The target is an ACT domain-containing protein from Bacillaceae, possibly just one domain of it: MEIEILGYDRRGLLNEVLQAVNETKTNISSVSGKSDRNKVATIHMAIFIQNINHLHKVVERIKQIKDIYSVRRFMN

The starting nanobody, numbered sequentially along its chain, is: EVQLVESGGGLVQTGGSLRLSCTASGSISSFFFMGWYRQVPGTQYELVAGILSDGNKFYEDSVKGRFTISRDNAKNTLYLQMNSLKPEDTGMYYCAGNDKRTKKESWGQGTQVTVSS

Folding the sequences together gives this model.
């Protein structure tokens, strides 16, 4: 499953996202982070989700981070 | 608290190589993630390469095939081997890691890499 996290580009933002995901005991298969001229950071992360409750815990932990604008999932 | 110190930066010509080192003041085994970031003009930081505690490695697309992240547990040191360097790789390179015990991130002071044409 892939999720997209948008936030304000600051030192430590990606590290805090990684910390939050790790604390939910979620396996990460890929991660990338880029920022643009408007200081918007985009993080894409591929994660292994066991069930919908697991996904909700991951998303809620990420949303608690300062400077996160959105968390959304890619669905077909 | 584990402290990180980078070294190995410098001036190199296009096509050259550098090896960055990040030495920790304590065991790196408590880090669930360690990585190299660079500060490029016009942005704050981008992840260049990262390594998880399970050994899984990640690379930014523009450095894949040219850069290799590795670690030496005996020396508590993280490395970045940078080959086929380009002027676009110029920047301040930082080592950072997330300690799973304290839930704190550690950052080094950075090492400058300058690639001349």
């Amino acid at each position: 499953m892939e999720i997209e996290i948008l936030g304000y580009d600051r030192r430590g933002l990606l590290n805090e996202v990684l910390q939050a995901v790790n604390e939910t005991k979620t396996n990460i298969s890929s991660v990338s982070g880029k920022s643009d001229r408007n200081k918007v950071a985009t993080i894409h992360m591929a994660i292994f989700i066991q069930n919908i409750n697991h996904l909700h815990k991951v998303v809620e932990r990420i949303k608690q981070i300062k400077d996160i604008y959105s968390v959304r999932r890619f669905m077909n | 608290e584990v402290q990180l110190v980078e070294s190995g930066g410098g001036l190199v010509q296009t096509g050259g190589s550098l090896r960055l080192s990040c030495t920790a003041s304590g065991s790196i085994s408590s880090f669930f993630f360690m990585g190299w970031y660079r500060q490029v003009p016009g942005t704050q930081y981008e992840l260049v390469a990262g390594i998880l505690s399970d050994g899984n490695k990640f690379y930014e697309d523009s450095v894949k095939g040219r850069f290799t992240i590795s670690r030496d547990n005996a020396k508590n040191t993280l490395y970045l081997q940078m080959n086929s360097l380009k002027p676009e790789d110029t920047g301040m390179y930082y080592c950072a890691g997330n300690d799973k015990r304290t839930k704190k991130e550690s950052w080094g002071q950075g090492t400058q890499v300058t690639v001349s044409s």

All structures and outcomes here are model predictions, not experimental results.

The first candidate carries A96→S in the binder's CDR3, where the alanine only grazes target N15. In this variant, the predicted interaction with the target is strengthened. The serine hydrogen-bonds to N15, and binder N98 gains a bond to the same residue. A hydroxyl adds little bulk, and it probably helps by giving that amide a polar partner. We keep S96.

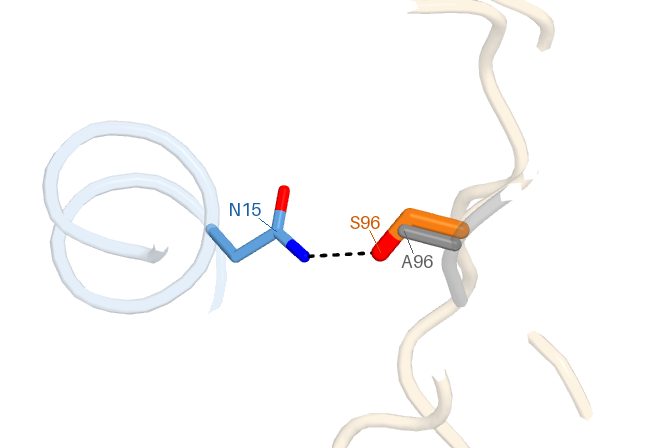
A96→S beside target N15, with the old side chain in gray, the new one in orange and target residues in blue. The close-ups each come from a single predicted structure, whose polar contacts are dashed; the text goes by what most predictions agree on, which may be fewer bonds.

Next is F33→Y in CDR1, where the phenylalanine rests against L18 on a target helix. The modelled bond with the target is weaker than in the best design so far. Tyrosine still lies against L18, but its hydroxyl finds no partner on the target and may be an unrewarded polar group in a greasy spot. F33 stays.

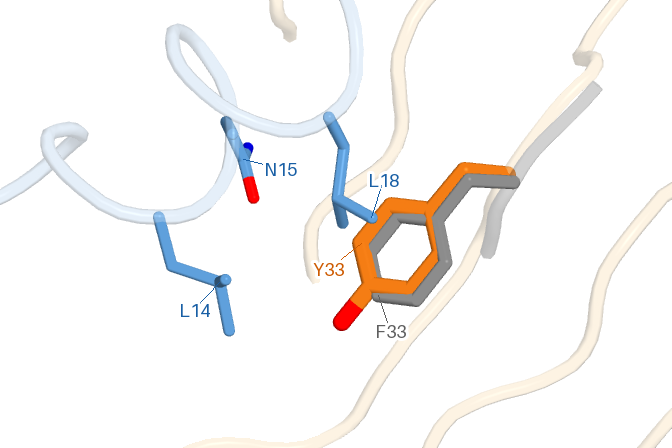
F33→Y with target L14, N15 and L18.

Its neighbour F32 lies across L18, Q19 and N22 of the same helix. Given F32→Q, the model expects greatly diminished binding. It cannot place this binder with any confidence, so there are no new contacts to read. Presumably a flexible amide is a poor substitute for a broad, flat ring on the helix surface.

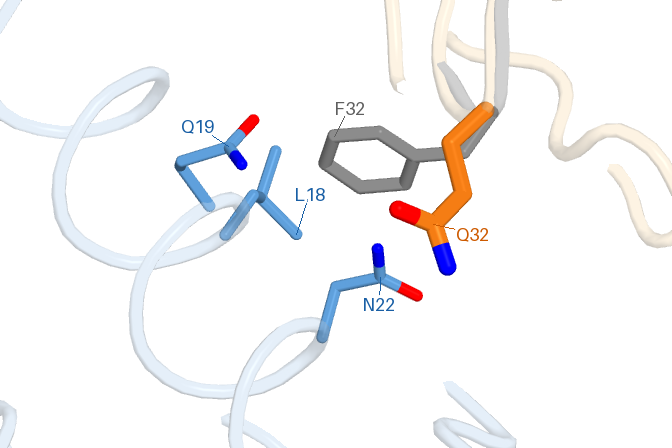
F32→Q laid onto the earlier design's pose, with target L18, Q19 and N22.

Now consider L52→F/F58→I/E105→S. In CDR2, L52 just reaches target I28, while F58 covers target I28 through V31, where a loop runs into a strand. In CDR3, E105 sits near a like charge, target E16. Together these substitutions improve predicted binding.

F52 now leans on I28, the smaller I58 keeps to S30 and V31, and S105 settles against N15. Binder W107 gains a hydrogen bond to N15, while Y37 loses its own. The bond from binder N56 to the I28 backbone also goes, as does the salt bridge from binder K103 to target E23. Better cover of I28 and relief of charge repulsion are both plausible reasons, but we cannot separate them. All three substitutions go forward.

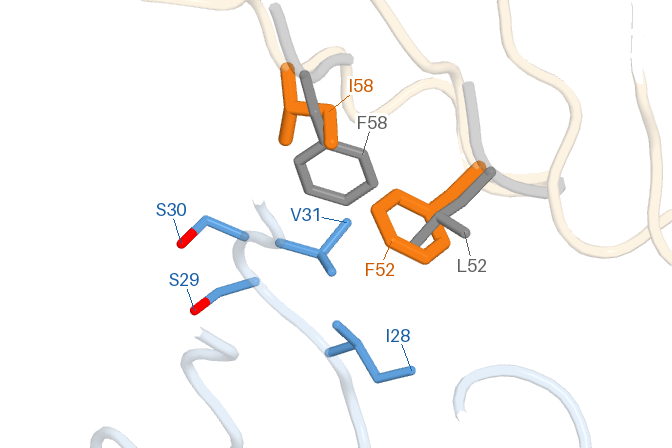
F58→I and L52→F with target I28, S29, S30 and V31.

The next candidate is F52→Y/S96→W/N98→S. Binder F52 contacts target I28, S96 hydrogen-bonds to target N15, and N98 bonds to both the side chain and backbone of N15. In this variant, the predicted interaction is severely weakened, and no reliable pose emerges. Tryptophan may crowd N15, and serine may be too short to do the job of N98, though neither is tested alone.

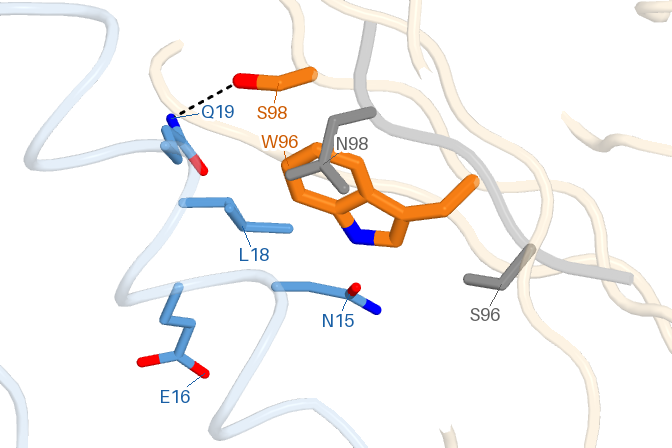
N98→S and S96→W with target N15, E16, L18 and Q19.

F32→L returns to the binder ring that spans target L18, Q19 and N22. The computed bond with the target is far weaker than in the best design so far, and the binder's placement becomes uncertain. Leucine is hydrophobic, so greasiness alone is apparently not enough. Taken with the glutamine result, this suggests that the site needs the area and flatness of an aromatic ring.

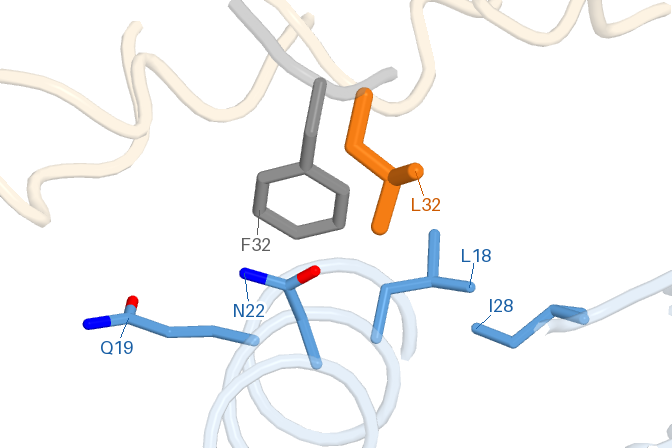
F32→L with target L18, Q19, N22 and I28.

G97→N/N98→W/S105→P changes three CDR3 residues around target N15: G97 brushes it, N98 hydrogen-bonds to it, and S105 rests against it. Given these substitutions, the model expects much poorer binding and offers no trustworthy complex. Tryptophan cannot reproduce the bonding of an amide, and losing a glycine while adding a proline could reshape the loop. Any of them might be responsible.

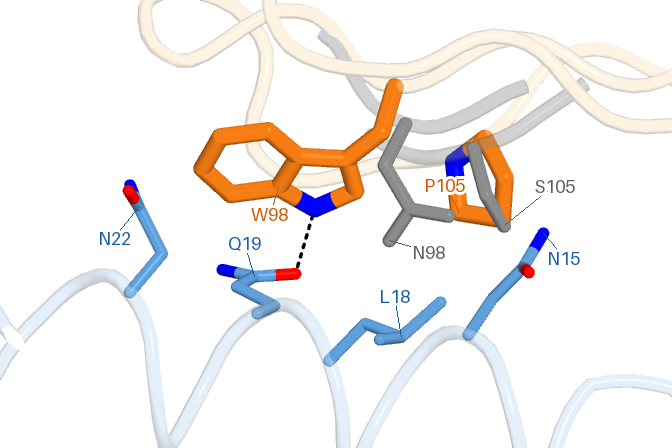
N98→W and S105→P with target N15, L18, Q19 and N22.

Consider next F33→G/S96→Q/K100→F. By now binder F33 touches target V31 as well as L18, while S96 bonds to N15 and K100 makes only glancing contact with N22. This combination sharply worsens predicted binding, leaving no dependable pose. Stripping away the ring at 33 and lengthening the side chain at 96 are both likely costs, and the effect of F100 is hidden among them.

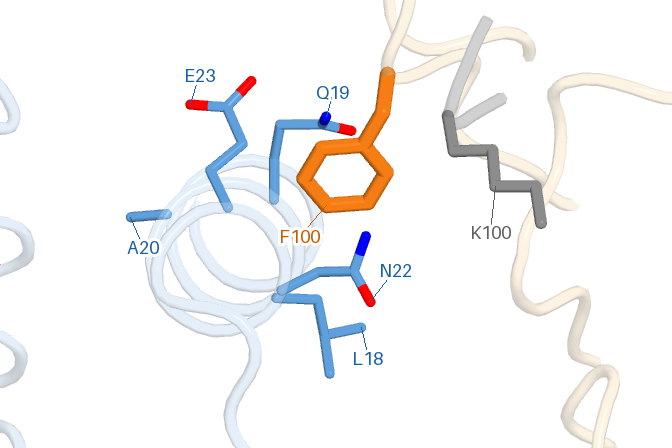
K100→F laid onto the earlier design's pose, with target L18, Q19, A20, N22 and E23.

F32→Q comes up again, this time in the design carrying F52, I58 and S105, where the ring still covers target L18, Q19 and N22. The predicted interaction is again greatly weakened, and the model cannot settle on a placement. The gains made elsewhere do not seem to make this ring dispensable. We keep F32.

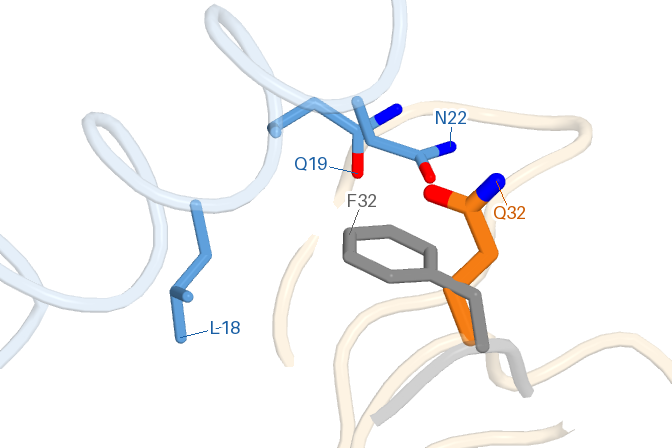
F32→Q overlaid on the earlier design's pose, with target L18, Q19 and N22.

S96→E replaces the binder serine that hydrogen-bonds to target N15. Here the modelled bond with the target is much weaker than in the best design so far, with no credible pose. Glutamate can accept hydrogen bonds, but it is longer and charged. My reading is that a position suited to alanine or serine has little room for it, and partly burying a carboxylate would add to the cost.

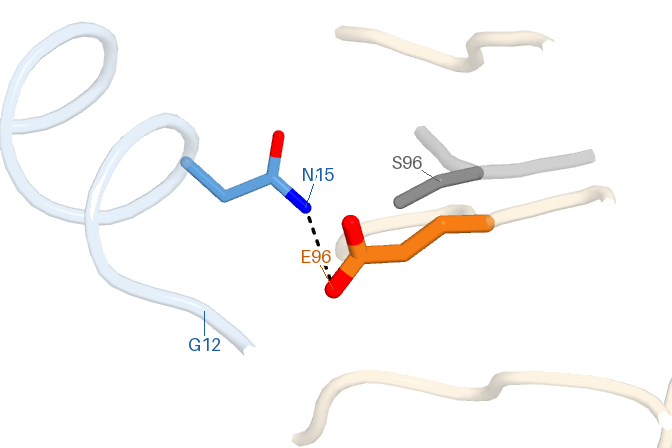
S96→E with target G12 and N15.

In F52→Y/S96→D/K103→H, the outgoing binder residues are the ring against target I28, the serine bonded to N15, and a lysine that skims Q19 and E23. Given this set, the model expects greatly diminished binding. The binder adopts a different pose, in which neither Y52 nor D96 holds a steady contact and H103 only grazes target K63. A charge at 96 would fit the glutamate result as an explanation, but the other substitutions may contribute.

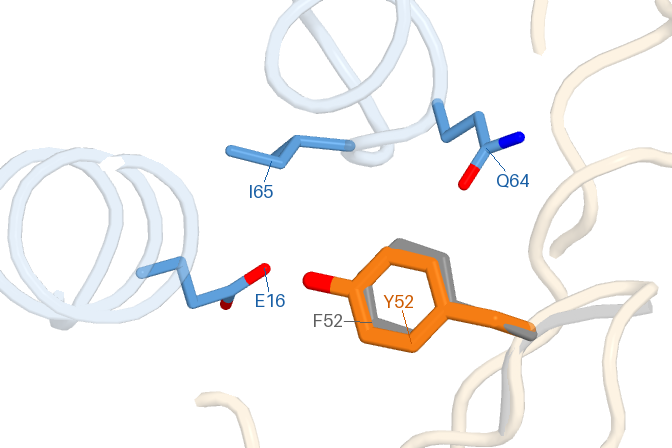
F52→Y with the old binder laid onto the new pose, showing target E16, Q64 and I65.

Take S96→N, another polar replacement for the binder's hydrogen-bonding partner of target N15. It worsens predicted binding, though less drastically than glutamate. The asparagine still bonds to N15, so having that bond does not by itself explain the preference for serine. The larger amide probably fits the space less comfortably. S96 stays.

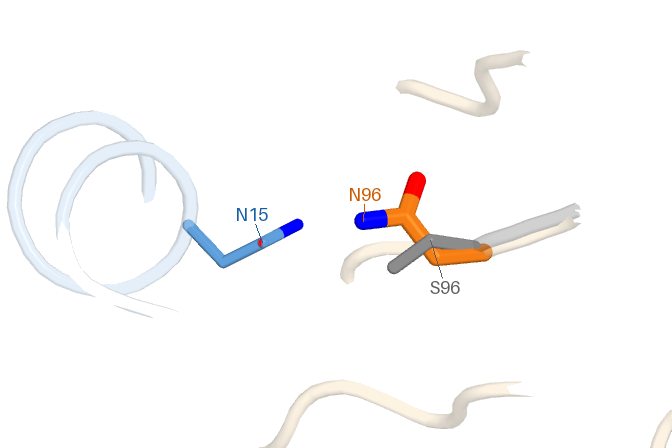
S96→N with target N15.

F32→W enlarges the binder ring lying over target L18, Q19 and N22. In this variant, the predicted interaction is weakened. Tryptophan keeps those contacts and even adds a hydrogen bond to Q19, so the contacts do not explain the loss. It does hold the pose where leucine and glutamine do not, which supports a need for an aromatic residue, with phenylalanine the better choice.

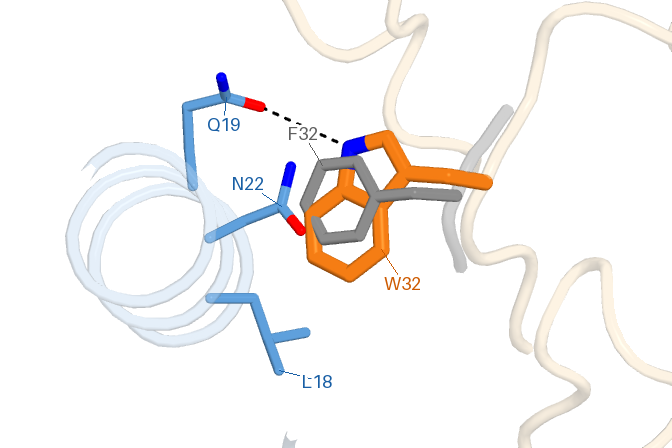
F32→W with target L18, Q19 and N22.

F32→Q/N56→D/D99→S touches all three CDRs. Binder F32 covers target L18, Q19 and N22, N56 hydrogen-bonds to the backbone of target S29, and D99 lightly contacts Q19. The computed bond with the target is far weaker than in the best design so far, and no convincing pose is found. F32→Q does this much on its own, so we learn little about the other two, except that they do not rescue it.

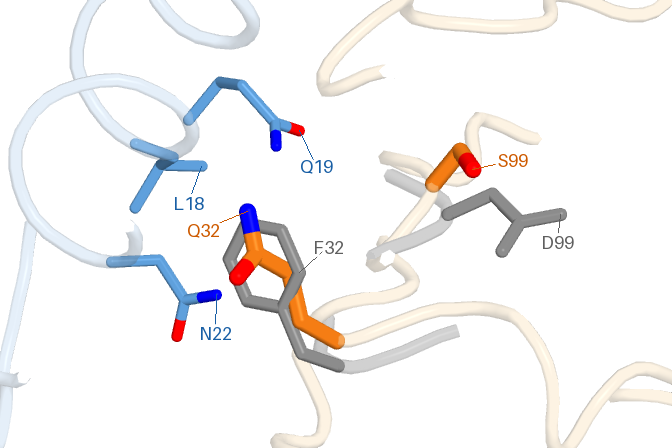
F32→Q and D99→S laid onto the earlier design's pose, with target L18, Q19 and N22.

I58→D puts a charge in CDR2, where the isoleucine lies against S30 and V31 of the target strand. Given this substitution, the model expects improved binding. The aspartate stays against S30 and hydrogen-bonds to the V31 backbone. Elsewhere, binder F52 extends its contact to V31, framework Y45 gains a backbone hydrogen bond to target D9, and framework E46 meets target K34.

An exposed strand edge offers backbone NH groups that a carboxylate can satisfy and a hydrocarbon cannot. That probably explains the gain, perhaps along with a closer seating of the whole binder. D58 goes forward.

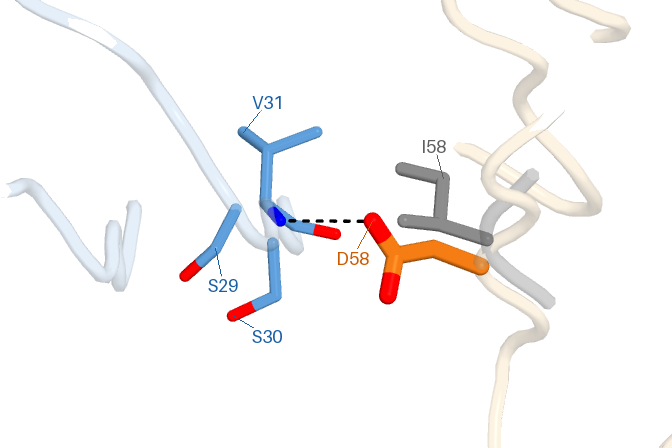
I58→D with target S29, S30 and V31.

Then consider F33→A/D58→I/K104→P. Binder F33 contacts target L18 and V31, D58 rests on S30 and bonds to the V31 backbone, and K104 is only just in reach of Q19. The combination greatly worsens predicted binding, and the pose becomes unreliable. Isoleucine at 58 supported a pose earlier, so that reversal is unlikely to be the whole cause. Suspicion falls on the missing ring at 33, the proline in CDR3, or both.

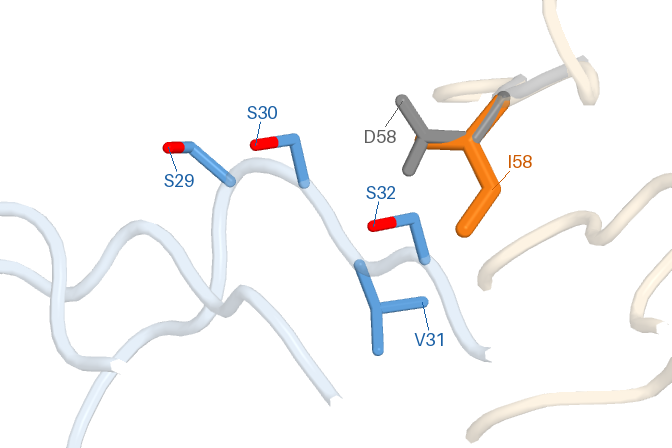
D58→I laid onto the earlier design's pose, with target S29, S30, V31 and S32.

The best design overall is therefore the I58→D candidate, which differs from the start by L52→F/F58→D/A96→S/E105→S. Its predicted binding is far better than that of the starting nanobody, and the model is confident in its interface.

Its sequence is: EVQLVESGGGLVQTGGSLRLSCTASGSISSFFFMGWYRQVPGTQYELVAGIFSDGNKDYEDSVKGRFTISRDNAKNTLYLQMNSLKPEDTGMYYCSGNDKRTKKSSWGQGTQVTVSS

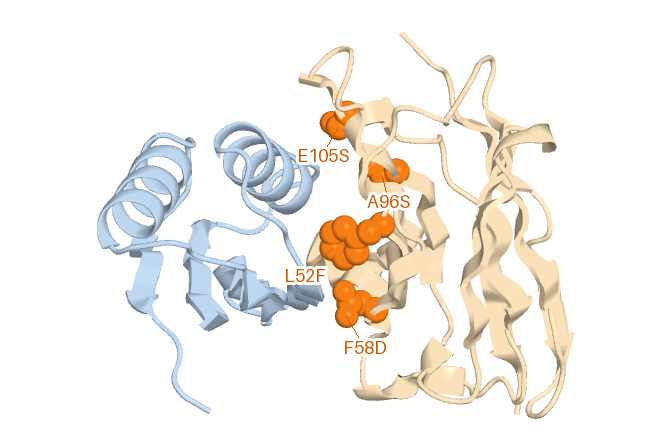
The whole final complex, with the target in pale blue, the binder in pale orange and side chains that differ from the start as orange spheres.

The predictions favor a binder that engages the target's helix and neighbouring strand together. Over target L18, Q19 and N22, they favor phenylalanine at binder position 32, where tryptophan does worse and leucine or glutamine far worse. Position 33, between target L18 and V31, does better with phenylalanine than tyrosine. Binder F52 covers target I28 and V31, though its benefit is seen only alongside other substitutions.

Target N15 calls for well-fitted polar partners. Serine is the best residue tried at binder position 96, with N98 and W107 also hydrogen-bonding to N15 and S105 resting against it. Along the strand, the predictions favor bonds to the target backbone, from binder D58 to V31, N56 to S29, and the L47 main chain to G33. The framework also supplies Y37 and L47 against target L14, and Y45 and W107 against R11.

The changes to avoid, on these predictions, are losing the aromatic ring at binder position 32 and putting anything larger than serine, especially an acid, at 96. On less direct evidence, it also seems best not to shrink F33, replace N98, or put a negative charge at 105 near target E16.